The target is a secreted protein from Dickeya, possibly a single domain of it: MQRISNGISSIIMLFCLLPWQVTLANTVHFPDDVKLPDDVQRFLNNAEECQYLSGEWDSSLPKSRQREIEREVNKYCKPAKKQQNELRHKYKGNRQIEDKLSEFDF

Our starting binder is a nanobody of 118 residues: EVQLVESGGGLVQPGRSLTLSCAASGFTVSTSVMGWYRQAPGKQRELVAAIRGGSTGYADSVKGRFTISRDNAKNSIYLQMNSLRPEDTALYYCARLGRYNLENVRVWGQGTQVTVSS

The two are predicted to dock like this:
């Protein structure tokens, strides 16, 4: 007698939402890249951004713009300085990593 | 002062070829990491090709079809696009890239439109 099959549509909607957590696989790789540990790579990203943004600050800019750049600089430079100290201890004796860390002076 | 100027975009049929050019001023291309981004309608910009010194790299979607090159005397980079497909339709940007993160773009060009359609 009775049918129970009315719940099917709810399951289909949930199933369609989960499978496609696809970050674009658009990362360009150079064949001569040396693979670095993830923590070193995070440092290099922060340190490079710190150096770039510090170079954009100029005393002739409007004061609001100067403060905005200073906030952005602190966002990258504070973690980079801390990371450099930590990574120097962690990777002591690893010349390749030590050379990368020494590319930046804070 | 620092500027990237793209040219060579246009409307082409599927399977045809197109060459994009990018002239740089205010900095030296040969000592920079340079690349081509593209943005299809309603999509985010994606890096498709990059050049660093004598090394080149490509996104999987264009590998074997696109070739990035550099002319140091003209302070320029190029993108040779062969076997074009409708999905290559996008606004193409020349860019100066970060050394350690290619997603850190230092300089953008204005973009040149490539449309691949019958």
């Amino acid at each position: 007698m009775q049918r129970i099959s009315n719940g099917i549509s709810s399951i289909i909607m949930l199933f369609c939402l989960l499978p496609w957590q696809v970050t674009l696989a658009n990362t360009v790789h150079f064949p001569d890249d040396v693979k670095l540990p993830d923590d070193v790579q995070r440092f290099l990203n922060n340190a490079e951004e710190c150096q770039y943004l510090s170079g954009e600050w100029d005393s002739s800019l409007p004061k609001s713009r100067q403060r905005e750049i200073e906030r952005e600089v602190n966002k990258y430079c504070k973690p980079a300085k801390k990371q450099q100290n930590e990574l120097r201890h962690k990777y002591k004796g690893n010349r390749q990593i030590e050379d990368k860390l020494s590319e930046f002076d804070f | 002062e620092v500027q990237l100027v793209e040219s060579g975009g246009g409307l082409v049929q599927p399977g045809r070829s197109l060459t994009l050019s990018c002239a740089a001023s205010g900095f030296t291309v040969s000592t920079s990491v340079m690349g081509w981004y593209r943005q299809a309608p309603g999509k985010q910009r994606e890096l498709v090709a990059a050049i660093r010194g004598g090394s080149t790299g490509y996104a999987d979607s264009v590998k074997g079809r696109f070739t990035i090159s550099r002319d140091n005397a003209k302070n320029s980079i190029y993108l040779q696009m062969n076997s074009l497909r409708p999905e290559d339709t996008a606004l193409y940007y020349c860019a100066r890239l970060g050394r350690y993160n290619l997603e850190n773009v230092r300089v953008w060009g204005q973009g040149t439109q490539v449309t691949v359609s019958s």

We number each chain sequentially, without an antibody scheme. Every structure and binding effect here is computed, and none is measured.

The site has two parts. On a target loop, Val28 and Phe30 offer a hydrophobic surface beside the acidic Asp32 and Asp33, and the binder meets them largely with CDR2. On the target's helices, Leu44, Tyr52 and Phe104 lie among Glu48, Glu49, Lys100 and Glu103, facing the binder's CDR3. Each trial makes substitutions in the best binder so far, which we call the working design.

## Trial 1

We begin with Val29→Pro/Gly57→Asn/Arg99→Val. Val29 in CDR1 has no lasting contact, and Gly57 in CDR2 only grazes the target loop. Arg99 in CDR3 makes a backbone hydrogen bond to target Glu48 and a salt bridge to target Glu103, close to the target's positive Lys100.

The variant is predicted to bind more weakly, and it has no reliable pose. Losing the salt bridge may matter, but we cannot separate the substitutions.

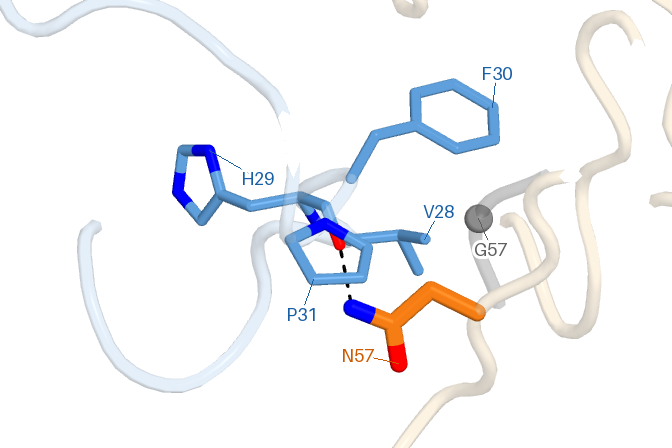
Gly57→Asn beside target Val28, His29 and Phe30, with the old residue gray, the new one orange and the target blue. In every panel, a dashed line is a polar contact in that particular model; the text follows the consensus of the predictions, so the two can differ.

## Trial 2

Next comes Ile51→Val/Thr56→Met/Tyr100→Ser. The two CDR2 residues merely brush the target loop. Tyr100 in CDR3 lies against target Leu44, Glu48 and Phe104 and hydrogen bonds to target Gln41, Glu48 and Glu103.

This is a predicted loss, with no dependable placement. Serine probably leaves the ring's space unfilled, though the other substitutions may contribute.

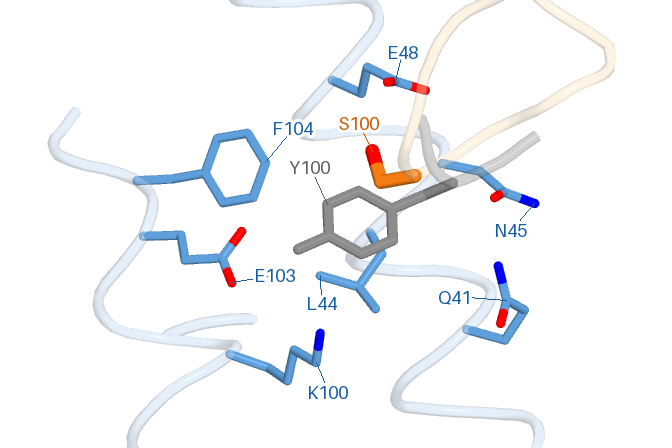
Tyr100→Ser, laid onto the earlier pose, among target Leu44, Glu48 and Phe104.

## Trial 3

Arg52→Lys changes a CDR2 residue that rests on target Phe30 and forms salt bridges with target Asp32 and Asp33.

Predicted binding is about the same, so arginine stays. Lysine keeps Phe30 and Asp33 but gives up Asp32, while binder Ser55 gains contact with Phe30. The bridge to Asp32 appears dispensable.

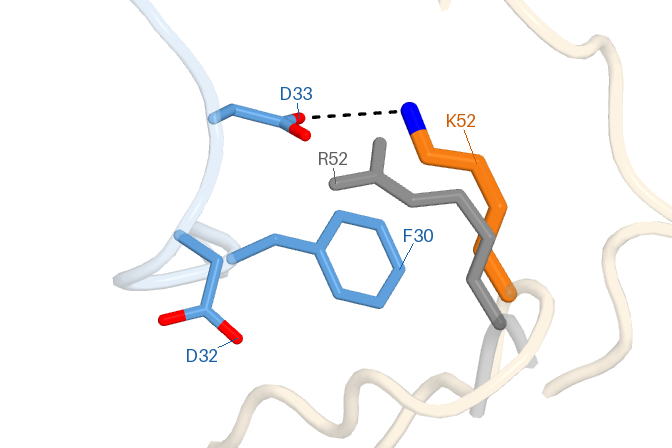
Arg52→Lys with target Phe30, Asp32 and Asp33.

## Trial 4

Now consider Arg52→Leu/Gly98→Tyr/Tyr100→Trp. Arg52 pairs with the target's loop aspartates, Gly98 in CDR3 skims target Glu48, and Tyr100 sits against the helices.

The prediction is weaker binding, and the pose is uncertain. Removing a complementary charge could hurt, as could crowding CDR3 with larger rings.

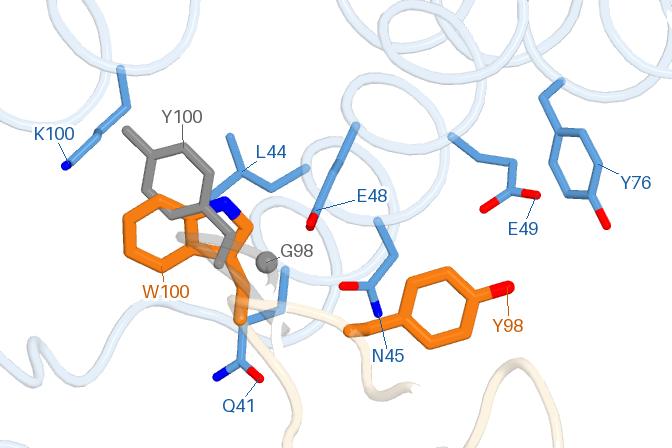
Tyr100→Trp and Gly98→Tyr near target Leu44, Asn45, Glu48 and Glu49.

## Trial 5

Ser55→His/Arg99→Gln/Arg106→Gln alters residues facing target acids. Ser55 in CDR2 hydrogen bonds to Asp32, and Arg99 pairs with target Glu103. Arg106 in CDR3 bridges target Glu48 and Glu49 while leaning on target Tyr52.

We get a predicted loss and no trustworthy structure. Taking positive charge away from an acidic surface is one plausible cause.

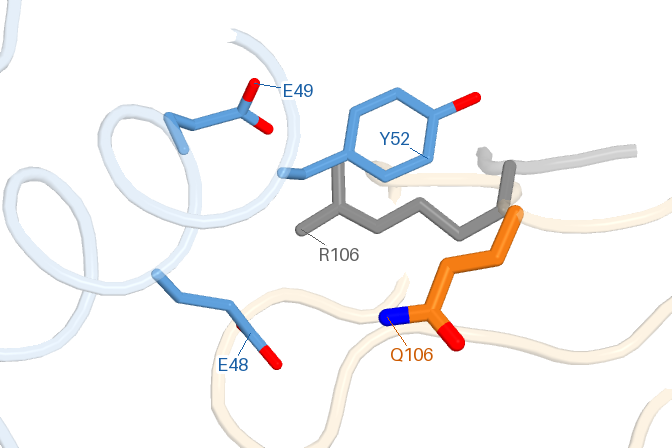
Arg106→Gln beside target Glu48, Glu49 and Tyr52.

## Trial 6

Gly57→Ile adds a side chain where CDR2 only grazes target Val28, His29 and Phe30.

This variant is predicted to bind more tightly and becomes the working design. Isoleucine settles against Val28 and Phe30, probably burying hydrophobic surface that glycine leaves exposed. CDR3 adjusts too: binder Asn101 gains hydrogen bonds with target Asn45 and Glu48, and binder Tyr100 trades its bond to target Gln41 for one to target Lys100.

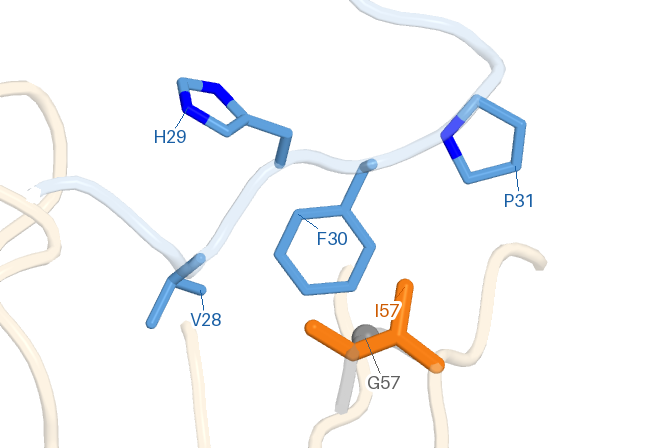
Gly57→Ile beside target Val28, His29, Phe30 and Pro31.

## Trial 7

Asn104→Tyr replaces a CDR3 residue that hydrogen bonds to target Glu49.

The predicted loss is large, and no convincing pose emerges. The ring may be too bulky for a place where a short amide reaches its partner.

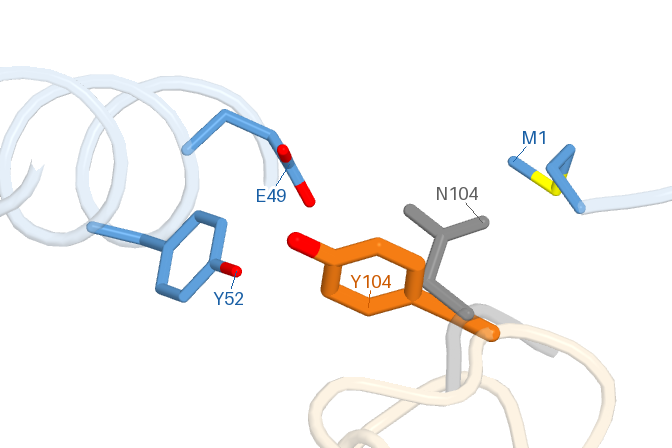
Asn104→Tyr, laid onto the earlier pose, with target Met1, Glu49 and Tyr52.

## Trial 8

Ala50→Trp enlarges a CDR2 residue that sits against target Phe30.

It is predicted to bind far more weakly. Tryptophan reaches target Ala25, Val28 and Phe30, and other loop contacts appear, but binder Leu102 leaves Val28 and binder Asn101 loses its bond to the backbone of target Asn45. The ring seems to win its contacts at the expense of CDR3.

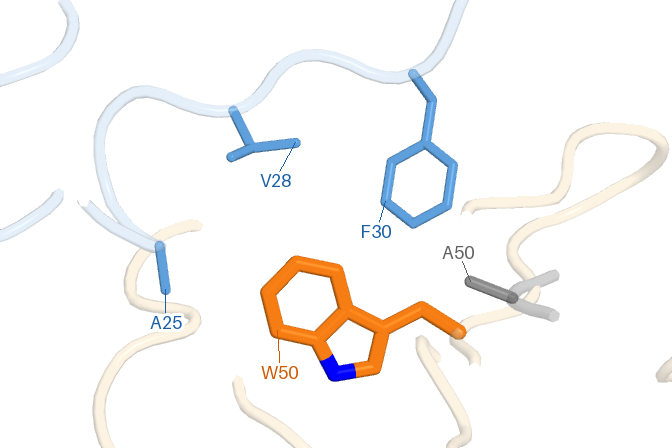
Ala50→Trp with target Ala25, Val28 and Phe30.

## Trial 9

In Val29→Pro/Ser30→Gly/Ile57→Ala, the first two residues belong to CDR1 and have no stable contact, while Ile57 covers target Val28 and Phe30.

The result is a predicted loss. The CDR1 positions remain uninvolved, and alanine touches target His29 and Phe30 but misses Val28. The CDR3 hydrogen bonds that arrived with isoleucine also disappear, making position 57 the likeliest cause.

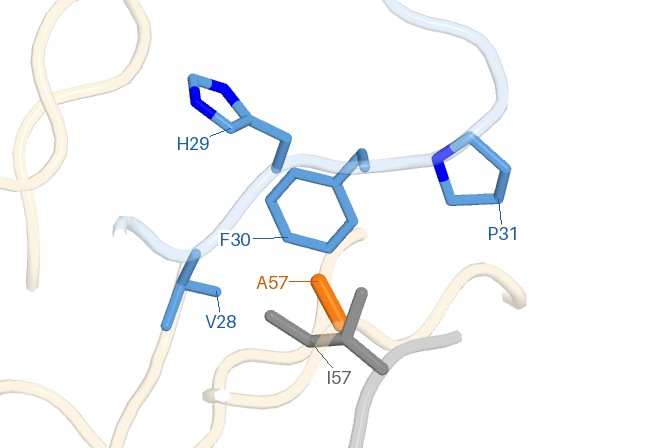
Ile57→Ala beside target Val28, His29 and Phe30.

## Trial 10

Arg52→Tyr/Tyr100→Trp/Leu102→Asp spans both parts of the site. Arg52 meets the target's aspartates, Tyr100 meets its helices, and Leu102 in CDR3 lies on target Val28 and Phe30.

Predicted binding is much weaker, with no reliable pose. Lost salt bridges, a larger ring and an acid facing hydrophobic surface could each contribute.

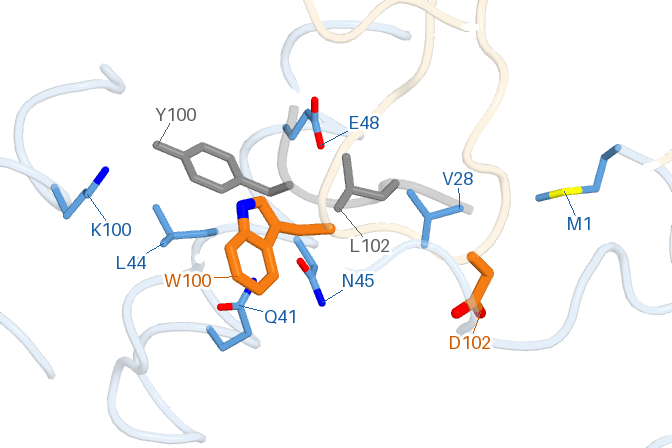
Tyr100→Trp and Leu102→Asp, laid onto the earlier pose, near target Val28, Leu44 and Glu48.

## Trial 11

Glu103→Gln concerns the binder's own Glu103, in CDR3, which makes glancing contact with target Asn26.

The prediction is essentially unchanged, and we keep glutamate. Glutamine contacts target Thr27 and hydrogen bonds to the backbone of target Val28. Binder Ile57 also reaches target His29, but binder Tyr100 loses its bond to target Lys100, so the effects may cancel.

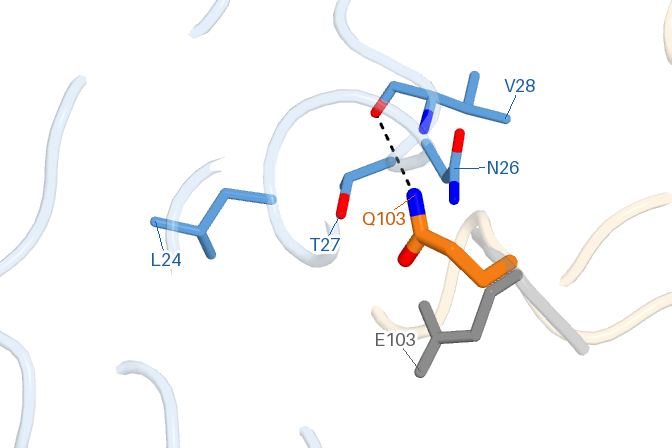
Binder Glu103→Gln with target Asn26, Thr27 and Val28.

## Trial 12

Here Ile57→Ala comes alone, shortening the side chain over target Val28 and Phe30.

The variant is predicted to bind more weakly. As in trial 9, alanine touches target His29 and Phe30, misses Val28, and the same CDR3 hydrogen bonds vanish. This substitution is therefore enough for a loss, supporting the idea that isoleucine helps seat the wider interface.

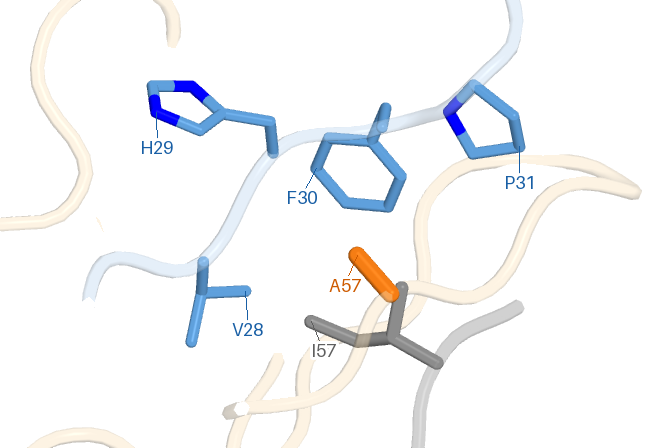
Ile57→Ala with target Val28, His29, Phe30 and Pro31.

## Trial 13

Leu97→Gly/Arg99→Trp/Arg106→Tyr lies wholly in CDR3. Leu97 brushes target Val28, Arg99 pairs with target Glu103, and Arg106 engages target Glu48, Glu49 and Tyr52.

We see a large predicted loss, and the binder cannot be placed with confidence. Glycine may loosen CDR3 just as its salt bridges disappear, but no single substitution can be blamed.

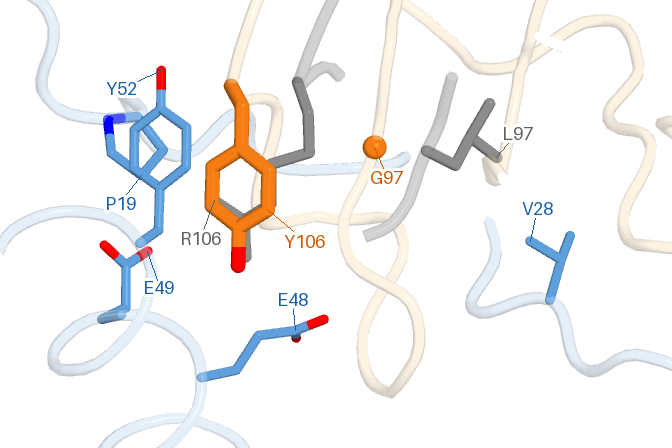
Arg106→Tyr and Leu97→Gly near target Val28, Glu48, Glu49 and Tyr52.

## Trial 14

Now Tyr100→Trp stands by itself. The tyrosine fits against target Leu44, Glu48 and Phe104, with side-chain hydrogen bonds to target Lys100 and Glu103.

Binding is predicted to be far weaker, with no dependable pose. Being aromatic is apparently not enough, since tryptophan is wider and lacks the hydroxyl. This could also account for part of the losses in trials 4 and 10.

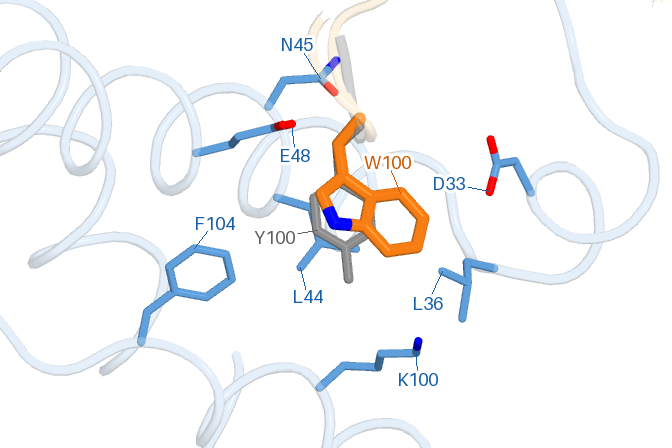
Tyr100→Trp among target Leu44, Glu48, Lys100 and Phe104.

## Trial 15

Leu97→Gln puts a polar side chain where CDR3 lightly touches target Val28.

Predicted binding hardly moves, and leucine stays. Glutamine makes the same faint contact, which suggests that the interface depends little on a hydrophobic group here.

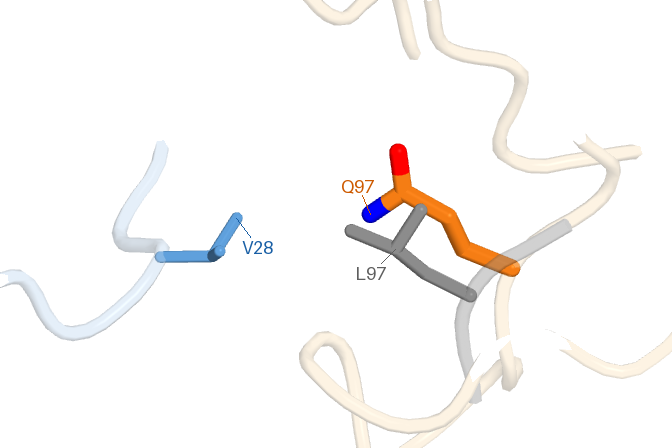
Leu97→Gln beside target Val28.

## Trial 16

Arg106→Tyr, on its own, replaces the residue that bridges target Glu48 and Glu49 and leans on target Tyr52.

This is a predicted gain, and we carry it forward. Tyrosine stays against Tyr52 and hydrogen bonds to Glu49, while binder Asn101 loses its own bond to that glutamate. A rigid ring may pack well enough to outweigh the salt bridges, which are often worth little when exposed to water. The loss in trial 13 thus probably involves its other substitutions.

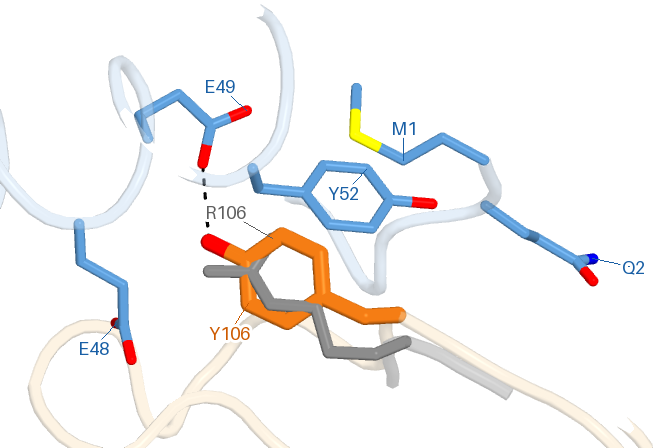
Arg106→Tyr with target Glu48, Glu49 and Tyr52.

## Trial 17

Val105→Gln changes a CDR3 residue that only skims target Gln2, Arg3 and Ile4.

The variant is predicted to bind much more weakly and has no reliable pose. Those slight contacts do not explain it. Perhaps valine supports the shape of CDR3.

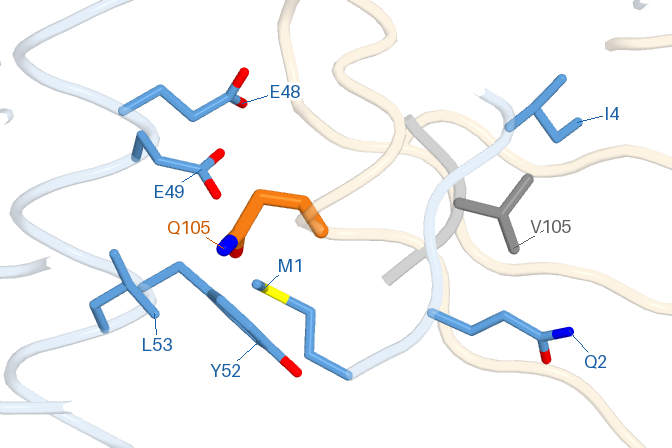
Val105→Gln, laid onto the earlier pose, near target Gln2, Ile4, Glu49 and Tyr52.

## Trial 18

Ser55→Lys brings a positive charge to the CDR2 position that hydrogen bonds to target Asp32.

A large predicted loss follows, with the placement uncertain. Although the charges are complementary, lysine may be too long to replace serine's close hydrogen bond.

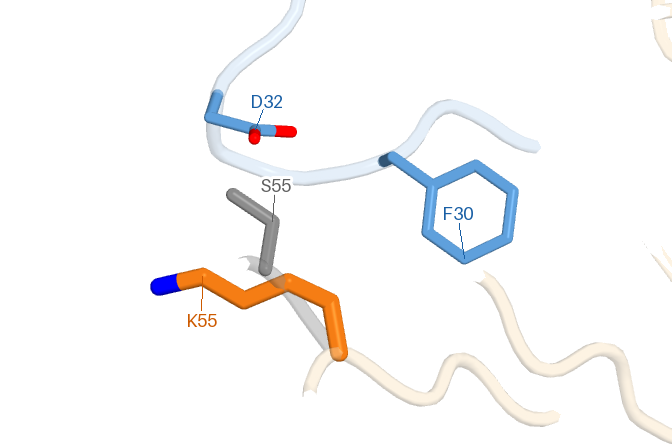
Ser55→Lys beside target Phe30 and Asp32.

## Trial 19

Arg52→Lys/Arg99→Lys/Glu103→Asp preserves each charge. Arg52 meets target Phe30, Asp32 and Asp33, and Arg99 engages target Glu48 and Glu103. The binder's Glu103 just brushes target Ala25 and Asn26.

The combination is predicted to bind more tightly and becomes the working design. Lys52 keeps Phe30 and Asp33, and Lys99 keeps the arginine's contacts. Asp103 rests on target Thr27 and hydrogen bonds to the backbone of target Val28. Elsewhere, binder Tyr106 gains contact with target Glu48, and binder Ile57 slips off Val28.

It is tempting to credit the aspartate, but glutamine makes similar contacts in trial 11 without a predicted gain. Lys52 alone is also neutral in trial 3, so we can credit only the set.

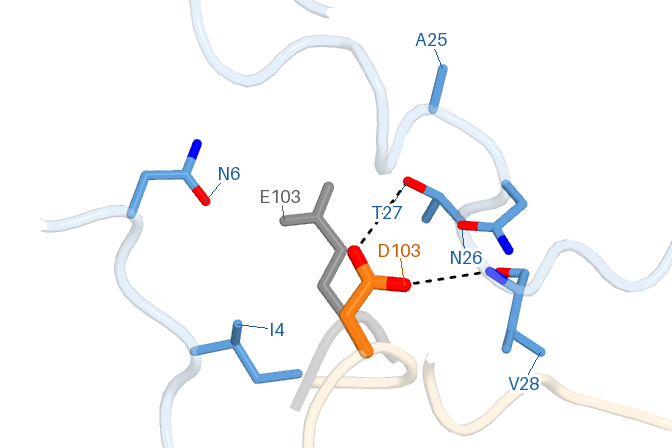
Binder Glu103→Asp with target Ala25, Asn26, Thr27 and Val28.

## What this target wants

The best design carries Arg52→Lys/Gly57→Ile/Arg99→Lys/Glu103→Asp/Arg106→Tyr. It is predicted to bind far more tightly than the start, with a confidently modelled interface.

Its sequence is: EVQLVESGGGLVQPGRSLTLSCAASGFTVSTSVMGWYRQAPGKQRELVAAIKGGSTIYADSVKGRFTISRDNAKNSIYLQMNSLRPEDTALYYCARLGKYNLDNVYVWGQGTQVTVSS

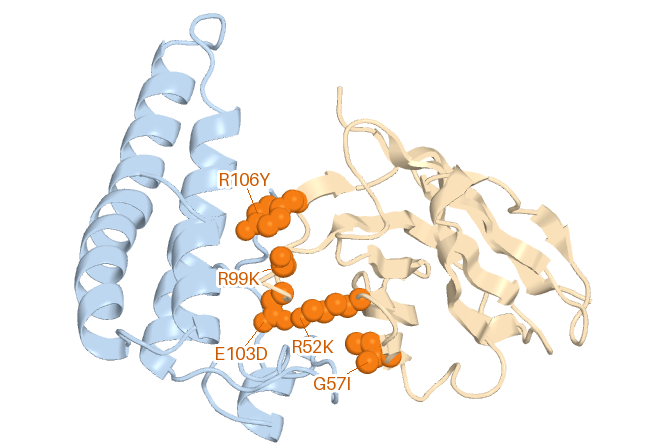
The final complex, with the target pale blue, the binder pale orange and the side chains that differ from the start as orange spheres.

Over target Val28 and Phe30, the predictions favor hydrophobic side chains sized to their places: a small alanine at binder position 50 and a larger isoleucine at 57, alongside binder Val33 and Leu102. Facing the target's loop aspartates, they favor arginine or lysine at 52 and a short, polar serine at 55.

Against the helices, they favor tyrosine at binder positions 100 and 106, each combining ring packing with hydrogen bonding. A positive residue at 99 pairs with target Glu103, while binder Asn101 and Asn104 supply compact amides to target Asn45, Glu48 and Glu49. Binder Asp103 reaches the backbone of the target loop, though its separate value is unknown.

The predictions argue against tryptophan at binder positions 50 or 100, lysine at 55, tyrosine at 104, glutamine at 105, and trimming Ile57 to alanine. Acidic as this site is, they favor a side chain that fits over one that simply adds positive charge or bulk.